# Side-chain replacements in an antibody Fv against an Actinomycetes cupin

The target is a cupin from Actinomycetes.

Target sequence: MLNCTRIYADDQGAARFEDIRIPMTPEEPGPETLSVSEVFGASGLIFARAVAGGGHPDQPEPRRALGIVLAGSSEISASGETRTFTTGDILLIEDTEGVGHSSRTADGFLVALAILDPPR

Starting antibody Fv, numbered sequentially along each chain: VH: QVQLVQSGAEVKKPGSSVKVSCKASGGNFNRARISWVRQAPGQGLEYLGYIIPLKDTANYNEKFKGRVTITADKSTSTAYMELSSLRSEDTAVYYCARDIFKVKGQTELAFVWGQGTMVTVSS VL: DVVMTQSPLSLPVTLGQPASISCRSSQSLLFLGEYDFLNWFQQRPGQSPRRLIYKGSNRASGVPDRFSGSGSGTDFTLKISRVEAEDVGVYYCMQDLAVPFTFGQGTKLEIK

Structure prediction before any mutation:
Amino acid sequence: MLNCTRIYADDQGAARFEDIRIPMTPEEPGPETLSVSEVFGASGLIFARAVAGGGHPDQPEPRRALGIVLAGSSEISASGETRTFTTGDILLIEDTEGVGHSSRTADGFLVALAILDPPR
Amino acid sequence: QVQLVQSGAEVKKPGSSVKVSCKASGGNFNRARISWVRQAPGQGLEYLGYIIPLKDTANYNEKFKGRVTITADKSTSTAYMELSSLRSEDTAVYYCARDIFKVKGQTELAFVWGQGTMVTVSS
Amino acid sequence: DVVMTQSPLSLPVTLGQPASISCRSSQSLLFLGEYDFLNWFQQRPGQSPRRLIYKGSNRASGVPDRFSGSGSGTDFTLKISRVEAEDVGVYYCMQDLAVPFTFGQGTKLEIK
């Protein structure tokens, strides 16, 4: 299982955090096989960097995305809750409507954003 | 049609406080961003801060740190801006403005400004 | 703070002629390759401002199509294809990426 933080918009348009796990299953039977997730369909990949003091205000994410923090850290605020994400953390960003989330970095961060296909 | 109606003009002495109200009609007040902007006579626009009522959180221009308070009352669809320790350079027209966040299945609403509130600070 | 610089600050224009206003940001306003955190407002004499353009190039509802916004990143332009008498006023760009949000100095458009 791979830990991931989901950000989504509730019925009122407030962004919320949800702790989820991405299933990891062995490709082959046996104790030494590679474990993989499902395939995530994506149309593109963006690397985004913010310098110290950077970030964005409250707004929805333009596209459904899977974010992987590559360096530094970011504070993300959703509906009065603030969480810190750092290298290796994985985000499923699905608050594409509503008031969205804000982000801020004290020391800078670098993230890979896979632009996900719509869910089935 | 969304409308923002602000409280009336005020004349204040230096060192006092002023609280300007901004009542929204129409649209979804909770899902809005209510901004406060001022304009000194003959000058440009200066941003004070905003509140998003759904999050009940305000963000401020650091220039006004400690002097400005922005609040919202969801039950009356009214935002407030209070500026304390007034000085003569705070003489300005104070505007509220509303942007709104789209929610799936809802018509996008217009960005609107209030009519402005003249605040005059003089001895 | 993000500095927004407008040019020109005064713009006399002949009726029916085009007008162009430049706005430059001290940092990029582009968000994820999707849109820019850049707005244009018009303030007619004695009135509250109104939004003309949002997210860099999107015309707000009810704004005549003679107004257009273009540019991306740090350099933005507001164009009026044919100036009309009602277009007299002051035009402001504003960034809403970084708190505090900031305005340009304003461009006063006048009919000569």
């Amino acid at each position: 299982m791979l830990n991931c933080t989901r950000i989504y918009a509730d019925d009122q348009g407030a962004a919320r955090f949800e702790d989820i796990r991405i299933p990891m299953t062995p490709e082959e039977p046996g104790p030494e096989t590679l474990s993989v997730s499902e395939v995530f369909g994506a149309s593109g990949l963006i690397f985004a960097r913010a310098v110290a003091g950077g970030g964005h205000p409250d707004q929805p994410e333009p596209r459904r995305a899977l974010g992987i923090v590559l360096a530094g850290s970011s504070e993300i605020s959703a509906s009065g809750e603030t969480r810190t994400f750092t290298t290796g953390d994985i985000l499923l960003i699905e608050d594409t409507e509503g008031v969205g989330h804000s982000s801020r970095t004290a020391d800078g961060f670098l993230v890979a954003l896979a632009i996900l296909d719509p869910p089935r | 049609q969304v409308q923002l109606v602000q409280s009336g003009a005020e004349v204040k002495k230096p060192g006092s406080s002023v609280k300007v109200s901004c009542k929204a009609s129409g649209g979804n007040f909770n899902r809005a961003r209510i901004s406060w902007v001022r304009q000194a006579p003959g000058q440009g626009l200066e941003y004070l801060g905003y509140i998003i009522p759904l999050k009940d959180t305000a963000n401020y221009n650091e220039k006004f740190k400690g002097r400005v308070t922005i609040t919202a009352d969801k039950s009356t669809s009214t935002a407030y801006m209070e500026l304390s320790s007034l000085r003569s350079e705070d003489t300005a027209v104070y505007y509220c403005a509303r942007d709104i966040f789209k929610v799936k299945g809802q018509t996008e609403l217009a960005f609107v400004w209030g009519q402005g509130t003249m605040v005059t600070v003089s001895s | 703070d993000v500095v927004m610089t407008q040019s020109p600050l005064s713009l006399p224009v002949t009726l029916g002629q085009p007008a162009s206003i430049s706005c430059r940001s001290s940092q990029s306003l582009l968000f994820l390759g999707e849109y820019d955190f850049l707005n244009w407002f018009q303030q007619r004499p004695g009135q509250s401002p109104r939004r003309l353009i949002y997210k860099g190039s999107n015309r707000a509802s009810g704004v005549p199509d003679r107004f257009s916004g273009s540019g991306s990143g740090t350099d933005f332009t507001l164009k009026i294809s044919r100036v009309e008498a009602e277009d007299v006023g002051v035009y402001y760009c504003m960034q809403d990426l970084a708190v505090p949000f900031t305005f340009g100095q304003g461009t006063k458009l006048e009919i000569k």

All structures and effects on binding here are computed, not measured, with each outcome reflecting how a prediction rates the interface.

## Trial 1: heavy L54I and light L32D

With heavy L54I and light L32D, computed binding goes down sharply. In the starting design, heavy Leu54 rests against target Gly13, Ala14 and Val99, while light Leu32 lies against target Pro62 and Leu113.

The variant cannot be placed reliably, so its contacts are unknown. Aspartate would put a charge beside nonpolar side chains, and isoleucine branches closer to the backbone than leucine, so either could spoil the fit. The start remains the working design.

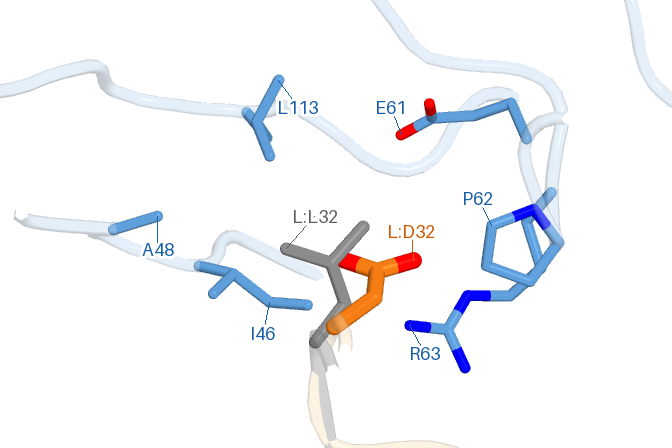
Light L32D laid onto the earlier design's pose, with the old side chain gray, the new one orange and target residues, including Pro62, Arg63 and Leu113, blue. Throughout, dashed lines are the polar contacts of just the one model drawn; a bond that most other predictions lack is treated as absent in the text.

## Trial 2: heavy Y50R and heavy K102Y

Pairing heavy Y50R with heavy K102Y sends computed binding far down. Heavy Tyr50 only grazes target Pro57 and Asp58, and heavy Lys102 shares a main-chain hydrogen bond with target Gly98.

An arginine near an aspartate looks attractive, but opposite charges also need suitable geometry. No dependable complex emerges to show which replacement is responsible, and neither is kept.

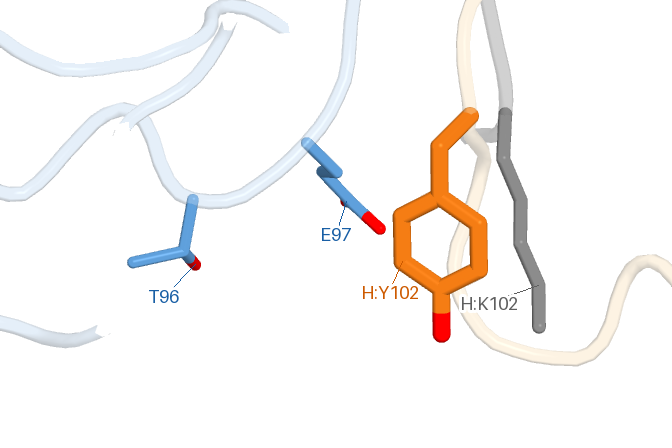
Heavy K102Y beside target Thr96 and Glu97.

## Trial 3: heavy I52W and light L32V

Heavy I52W and light L32V together bring computed binding down steeply. Heavy Ile52 sits against target Asp58 and Val99, and light Leu32 against target Pro62 and Leu113.

Tryptophan may be too bulky for the first site, or valine too short for the second, but the variant's placement is too uncertain to tell. Both are dropped.

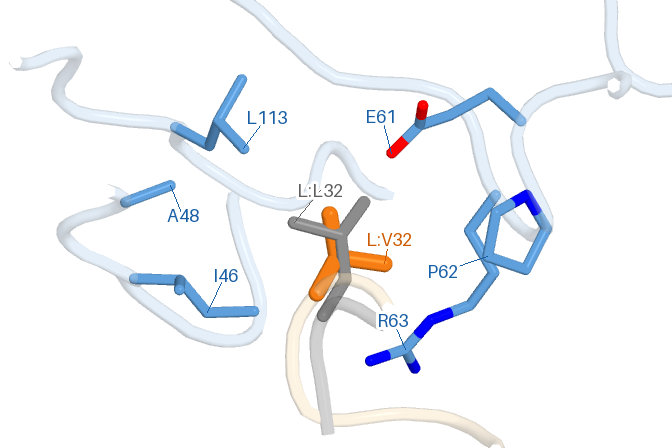
Light L32V with target residues including Ile46, Pro62 and Leu113.

## Trial 4: light E34A

The single replacement light E34A makes computed binding go up. Light Glu34, in CDR-L1, touches target Pro62 and forms a salt bridge with target Arg63; alanine keeps only the proline contact. Elsewhere, heavy Lys55 gains a hydrogen bond to the backbone of target Ser77, heavy Lys104 stops packing against target Glu97, and light Tyr35 loses its hydrogen bond to target Gln59.

The salt bridge may not repay the cost of immobilizing glutamate and stripping away its water. Light Ala34 joins the working design.

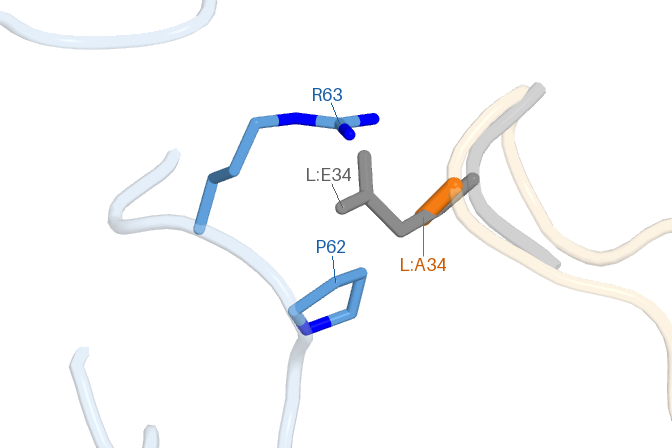
Light E34A next to target Pro62 and Arg63.

## Trial 5: heavy R33Y and heavy K55Q

After heavy R33Y and heavy K55Q, computed binding goes down a long way. Heavy Arg33 makes only glancing contact with target Asp58. Heavy Lys55 is much more involved: it forms a salt bridge with that aspartate, lies against target Ser79, and hydrogen-bonds to the backbone and side chain of target Ser77.

The variant has no trustworthy predicted arrangement. Removing two positive charges near an acidic residue is a plausible cause, and the working design keeps both.

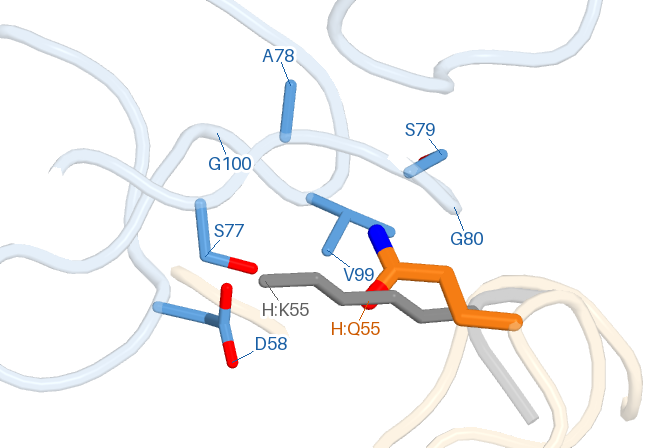
Heavy K55Q laid onto the earlier design's pose, near target Asp58, Ser77 and Ser79.

## Trial 6: heavy L54F and light L97W

Heavy L54F plus light L97W takes computed binding far down. Where heavy Leu54 touches target Gly13, Ala14 and Val99, phenylalanine keeps only the alanine contact. Light Trp97 meets target His56, as the leucine does. Heavy Lys55 also loses its bond to the backbone of target Ser77.

A rigid ring at heavy position 54 may fit poorly and disturb the neighboring lysine, though the tryptophan could contribute too. Neither is carried forward.

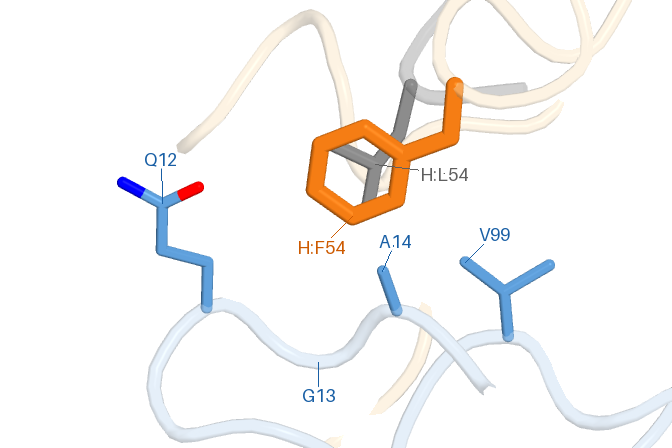
Heavy L54F with target Gln12, Gly13, Ala14 and Val99.

## Trial 7: light F37L and light D96G

When light F37L and light D96G are combined, computed binding goes up. Their own contacts hardly change: light residue 37 still rests on target Gln59, and light residue 96 still skims target Pro57.

Heavy Tyr50, however, now packs against target Pro57 and hydrogen-bonds to the backbone and side chain of target Asp58, while light Leu32 leaves target Leu113. Smaller side chains may let this target loop settle closer to the heavy chain. Both replacements enter the working design.

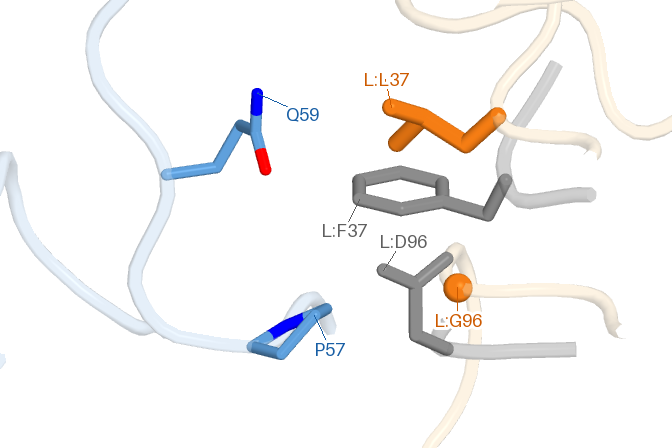
Light F37L and light D96G beside target Pro57 and Gln59.

## Trial 8: light Y35F and light G96D

Light Y35F with the reversal light G96D leaves computed binding about level. Lacking a hydroxyl, light Phe35 keeps its contact with target Pro62 but loses the hydrogen bond to target Gln59, which the tyrosine again makes in the working design. Light residue 96 stays at the fringe of target Pro57, and heavy Arg33 loses a bond to the backbone of target Asp58.

The tolerated return of aspartate hints that light F37L matters more in trial 7, although it is never tested alone. The working design is unchanged.

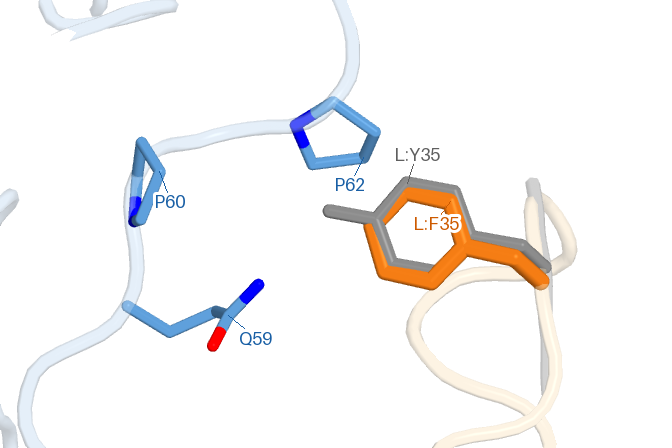
Light Y35F with target Gln59, Pro60 and Pro62.

## Trial 9: light V99L

With light V99L, computed binding holds steady. Valine and leucine both lie against target Pro57 from this CDR-L3 position, so the extra carbon seems to add little to an existing nonpolar contact. Valine stays.

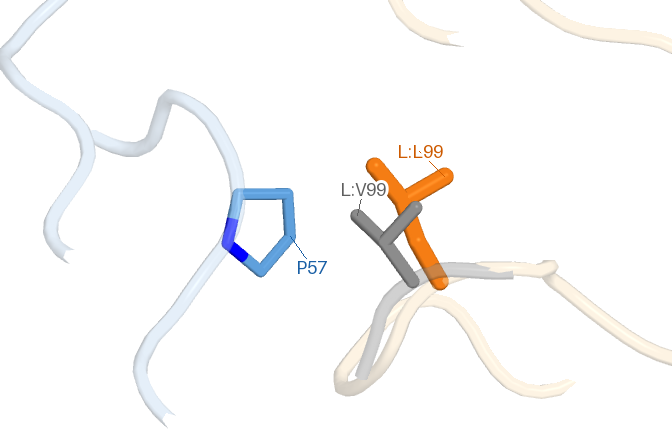
Light V99L beside target Pro57.

## Trial 10: heavy R31K and light G33N

Heavy R31K and light G33N move computed binding down. Heavy Lys31, like the arginine, only brushes target Gln12 and Val99. Light Asn33 keeps glycine's marginal contact with target Arg63 and adds an equally faint one with target Ile46. These contacts do not explain the decline, and the pair is set aside.

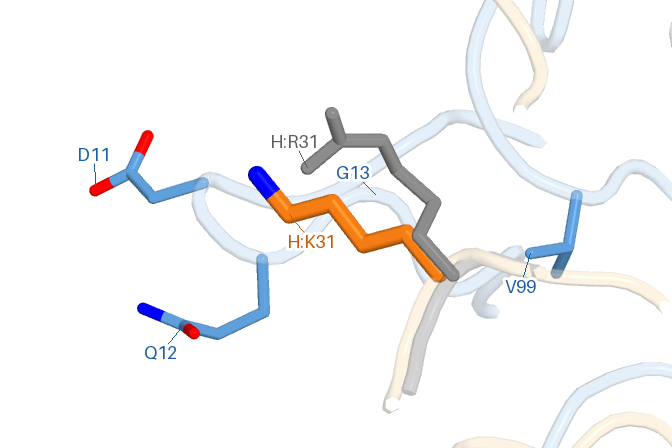
Heavy R31K near target Asp11, Gln12, Gly13 and Val99.

## Trial 11: heavy R31A and heavy A32S

Heavy R31A with heavy A32S sends computed binding up. Heavy residue 31 remains at the edge of target Gln12 and Val99, and heavy residue 32 has no consistent target contact in either form.

The new contacts appear in CDR-H3, where heavy Lys102 packs against target Glu97 and heavy Val103 against target Gln12 and Gly13. The altered CDR-H1 may let that neighboring loop approach the target, though the two replacements cannot be separated. The working design takes both.

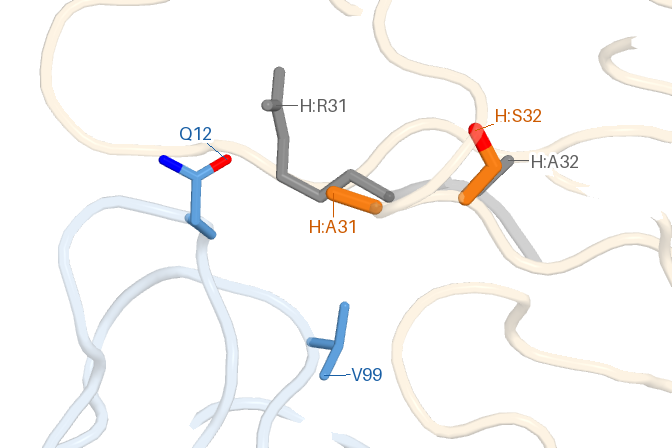
Heavy R31A and heavy A32S with target Gln12 and Val99.

## Trial 12: heavy I52E and light G33L

Under heavy I52E and light G33L, computed binding goes down sharply. Heavy Glu52 loses isoleucine's contact with target Val99 and puts a negative charge beside target Asp58. Heavy Tyr50 also loses its hydrogen bonds and packing with that aspartate. Light Leu33 trades a faint contact with target Arg63 for packing against target Ile46.

Repulsion between the carboxylates is the likeliest explanation, although the leucine is not tested separately. Neither is kept.

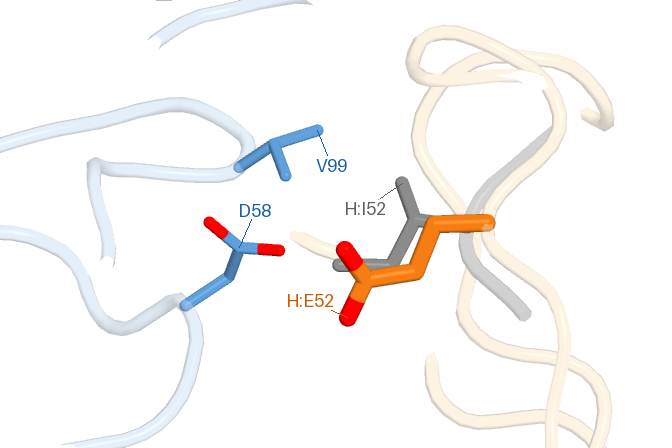
Heavy I52E beside target Asp58 and Val99.

## Trial 13: heavy R33H and heavy K55I

Heavy R33H and heavy K55I drive computed binding far down. Heavy Arg33 hydrogen-bonds to the backbone of target Asp58, whereas histidine makes no lasting contact. Heavy Ile55 touches target Ser79 and Val99, but cannot reproduce lysine's salt bridge to target Asp58 or its hydrogen bonds to target Ser77 and Ser102. Heavy Tyr50 also stops packing against the aspartate.

As in trial 5, at least one of these basic residues appears important, and both remain.

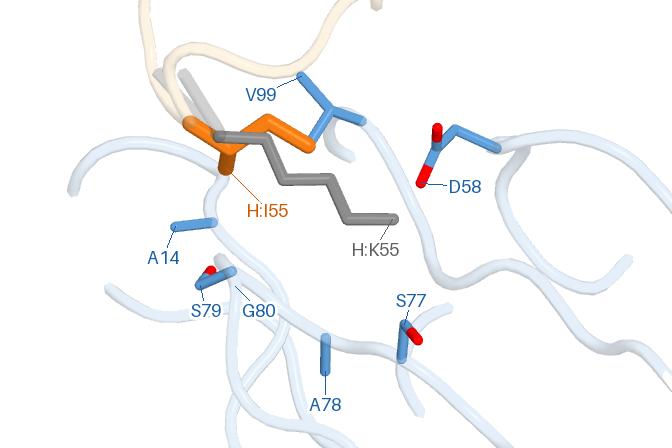
Heavy K55I with target residues including Asp58, Ser77, Ser79 and Val99.

## Trial 14: heavy E108T

Heavy E108T makes essentially no difference to computed binding. Neither glutamate nor threonine engages the target consistently from this CDR-H3 position, which probably explains why the charge matters little. Glutamate is retained.

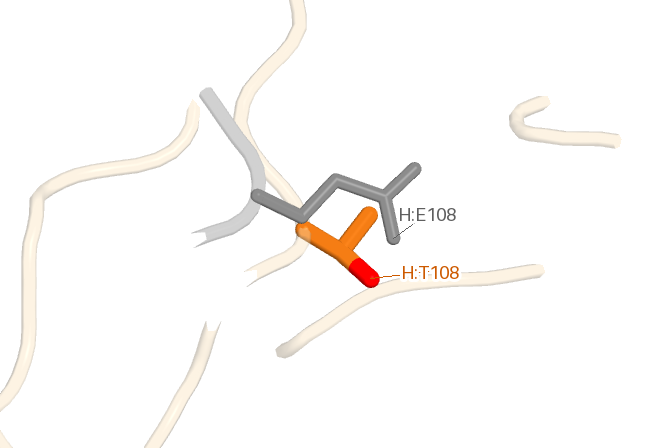
Heavy E108T, with no target residue close enough to be drawn.

## Trial 15: light G33K

After light G33K, computed binding is about the same. Glycine only grazes target Arg63, while light Lys33 hydrogen-bonds to it through its own backbone. That bond may be worth little, or be offset by bringing positive charges together. The working design keeps glycine.

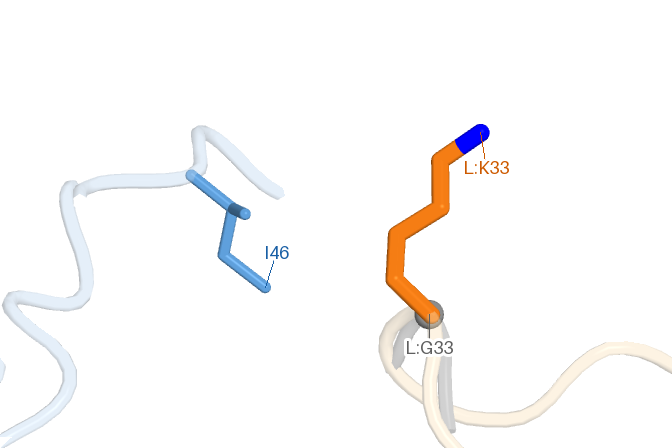
Light G33K near target Ile46.

## Trial 16: heavy I100T and light A34G

Heavy I100T and light A34G leave computed binding roughly unchanged. Heavy residue 100 has no regular target contact before or after. Light Gly34 gives up alanine's packing against target Pro62, merely skimming it and target Arg63.

Meanwhile, the backbone of light Gly33 gains a hydrogen bond to target Arg63, and light Tyr35 gains one to the backbone of target Pro60. These may balance the lost packing. Neither replacement is adopted.

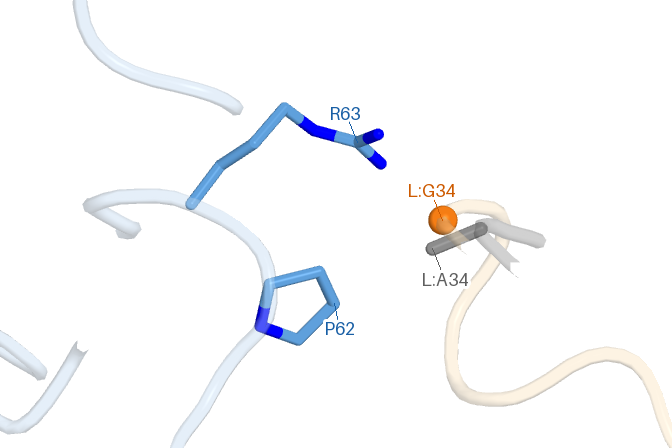
Light A34G beside target Pro62 and Arg63.

## The final design and what the predictions favor

The best design overall is the working design from trial 11, carrying heavy R31A and A32S with light E34A, F37L and D96G. Its computed binding is far above that of the start, and its interface is predicted with confidence.

Final sequence: VH: QVQLVQSGAEVKKPGSSVKVSCKASGGNFNASRISWVRQAPGQGLEYLGYIIPLKDTANYNEKFKGRVTITADKSTSTAYMELSSLRSEDTAVYYCARDIFKVKGQTELAFVWGQGTMVTVSS VL: DVVMTQSPLSLPVTLGQPASISCRSSQSLLFLGAYDLLNWFQQRPGQSPRRLIYKGSNRASGVPDRFSGSGSGTDFTLKISRVEAEDVGVYYCMQGLAVPFTFGQGTKLEIK

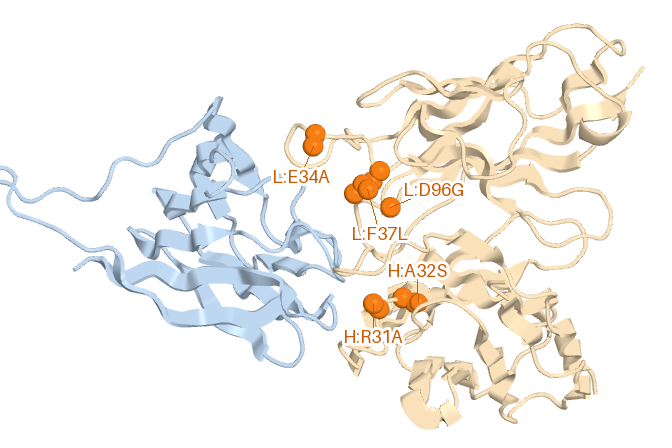
The whole final complex, with the target pale blue, the binder pale orange and side chains that differ from the start as orange spheres.

The predictions favor positive charge and hydrogen-bond donors around target Asp58, supplied by heavy Arg33, Tyr50 and Lys55. Beside them, they favor medium-sized aliphatic side chains: heavy Ile52 against target Asp58 and Val99, and heavy Leu54 against target Gly13 and Ala14. In CDR-H3, heavy Lys102 forms a salt bridge with target Glu97, flanked by nonpolar contacts from heavy Phe101 and Val103, neither of which is varied.

The light chain mainly contributes packing. Light Phe31, Leu32, Ala34 and Tyr35 surround target Pro62, light Leu37 meets target Gln59, and light Val99 and Phe101 cover target Pro57. A small, neutral residue is favored over glutamate at light position 34, even at the cost of a salt bridge.

The predictions argue against an acid at heavy position 52 and against removing the charges at heavy positions 33 and 55 together. They also caution against large aromatics at heavy positions 52 and 54 and against shortening or charging light Leu32, though all these warnings come from paired replacements. Each step up in computed binding includes trimming a large side chain, and its new contacts appear at other residues, which suggests giving those residues room to settle against the target.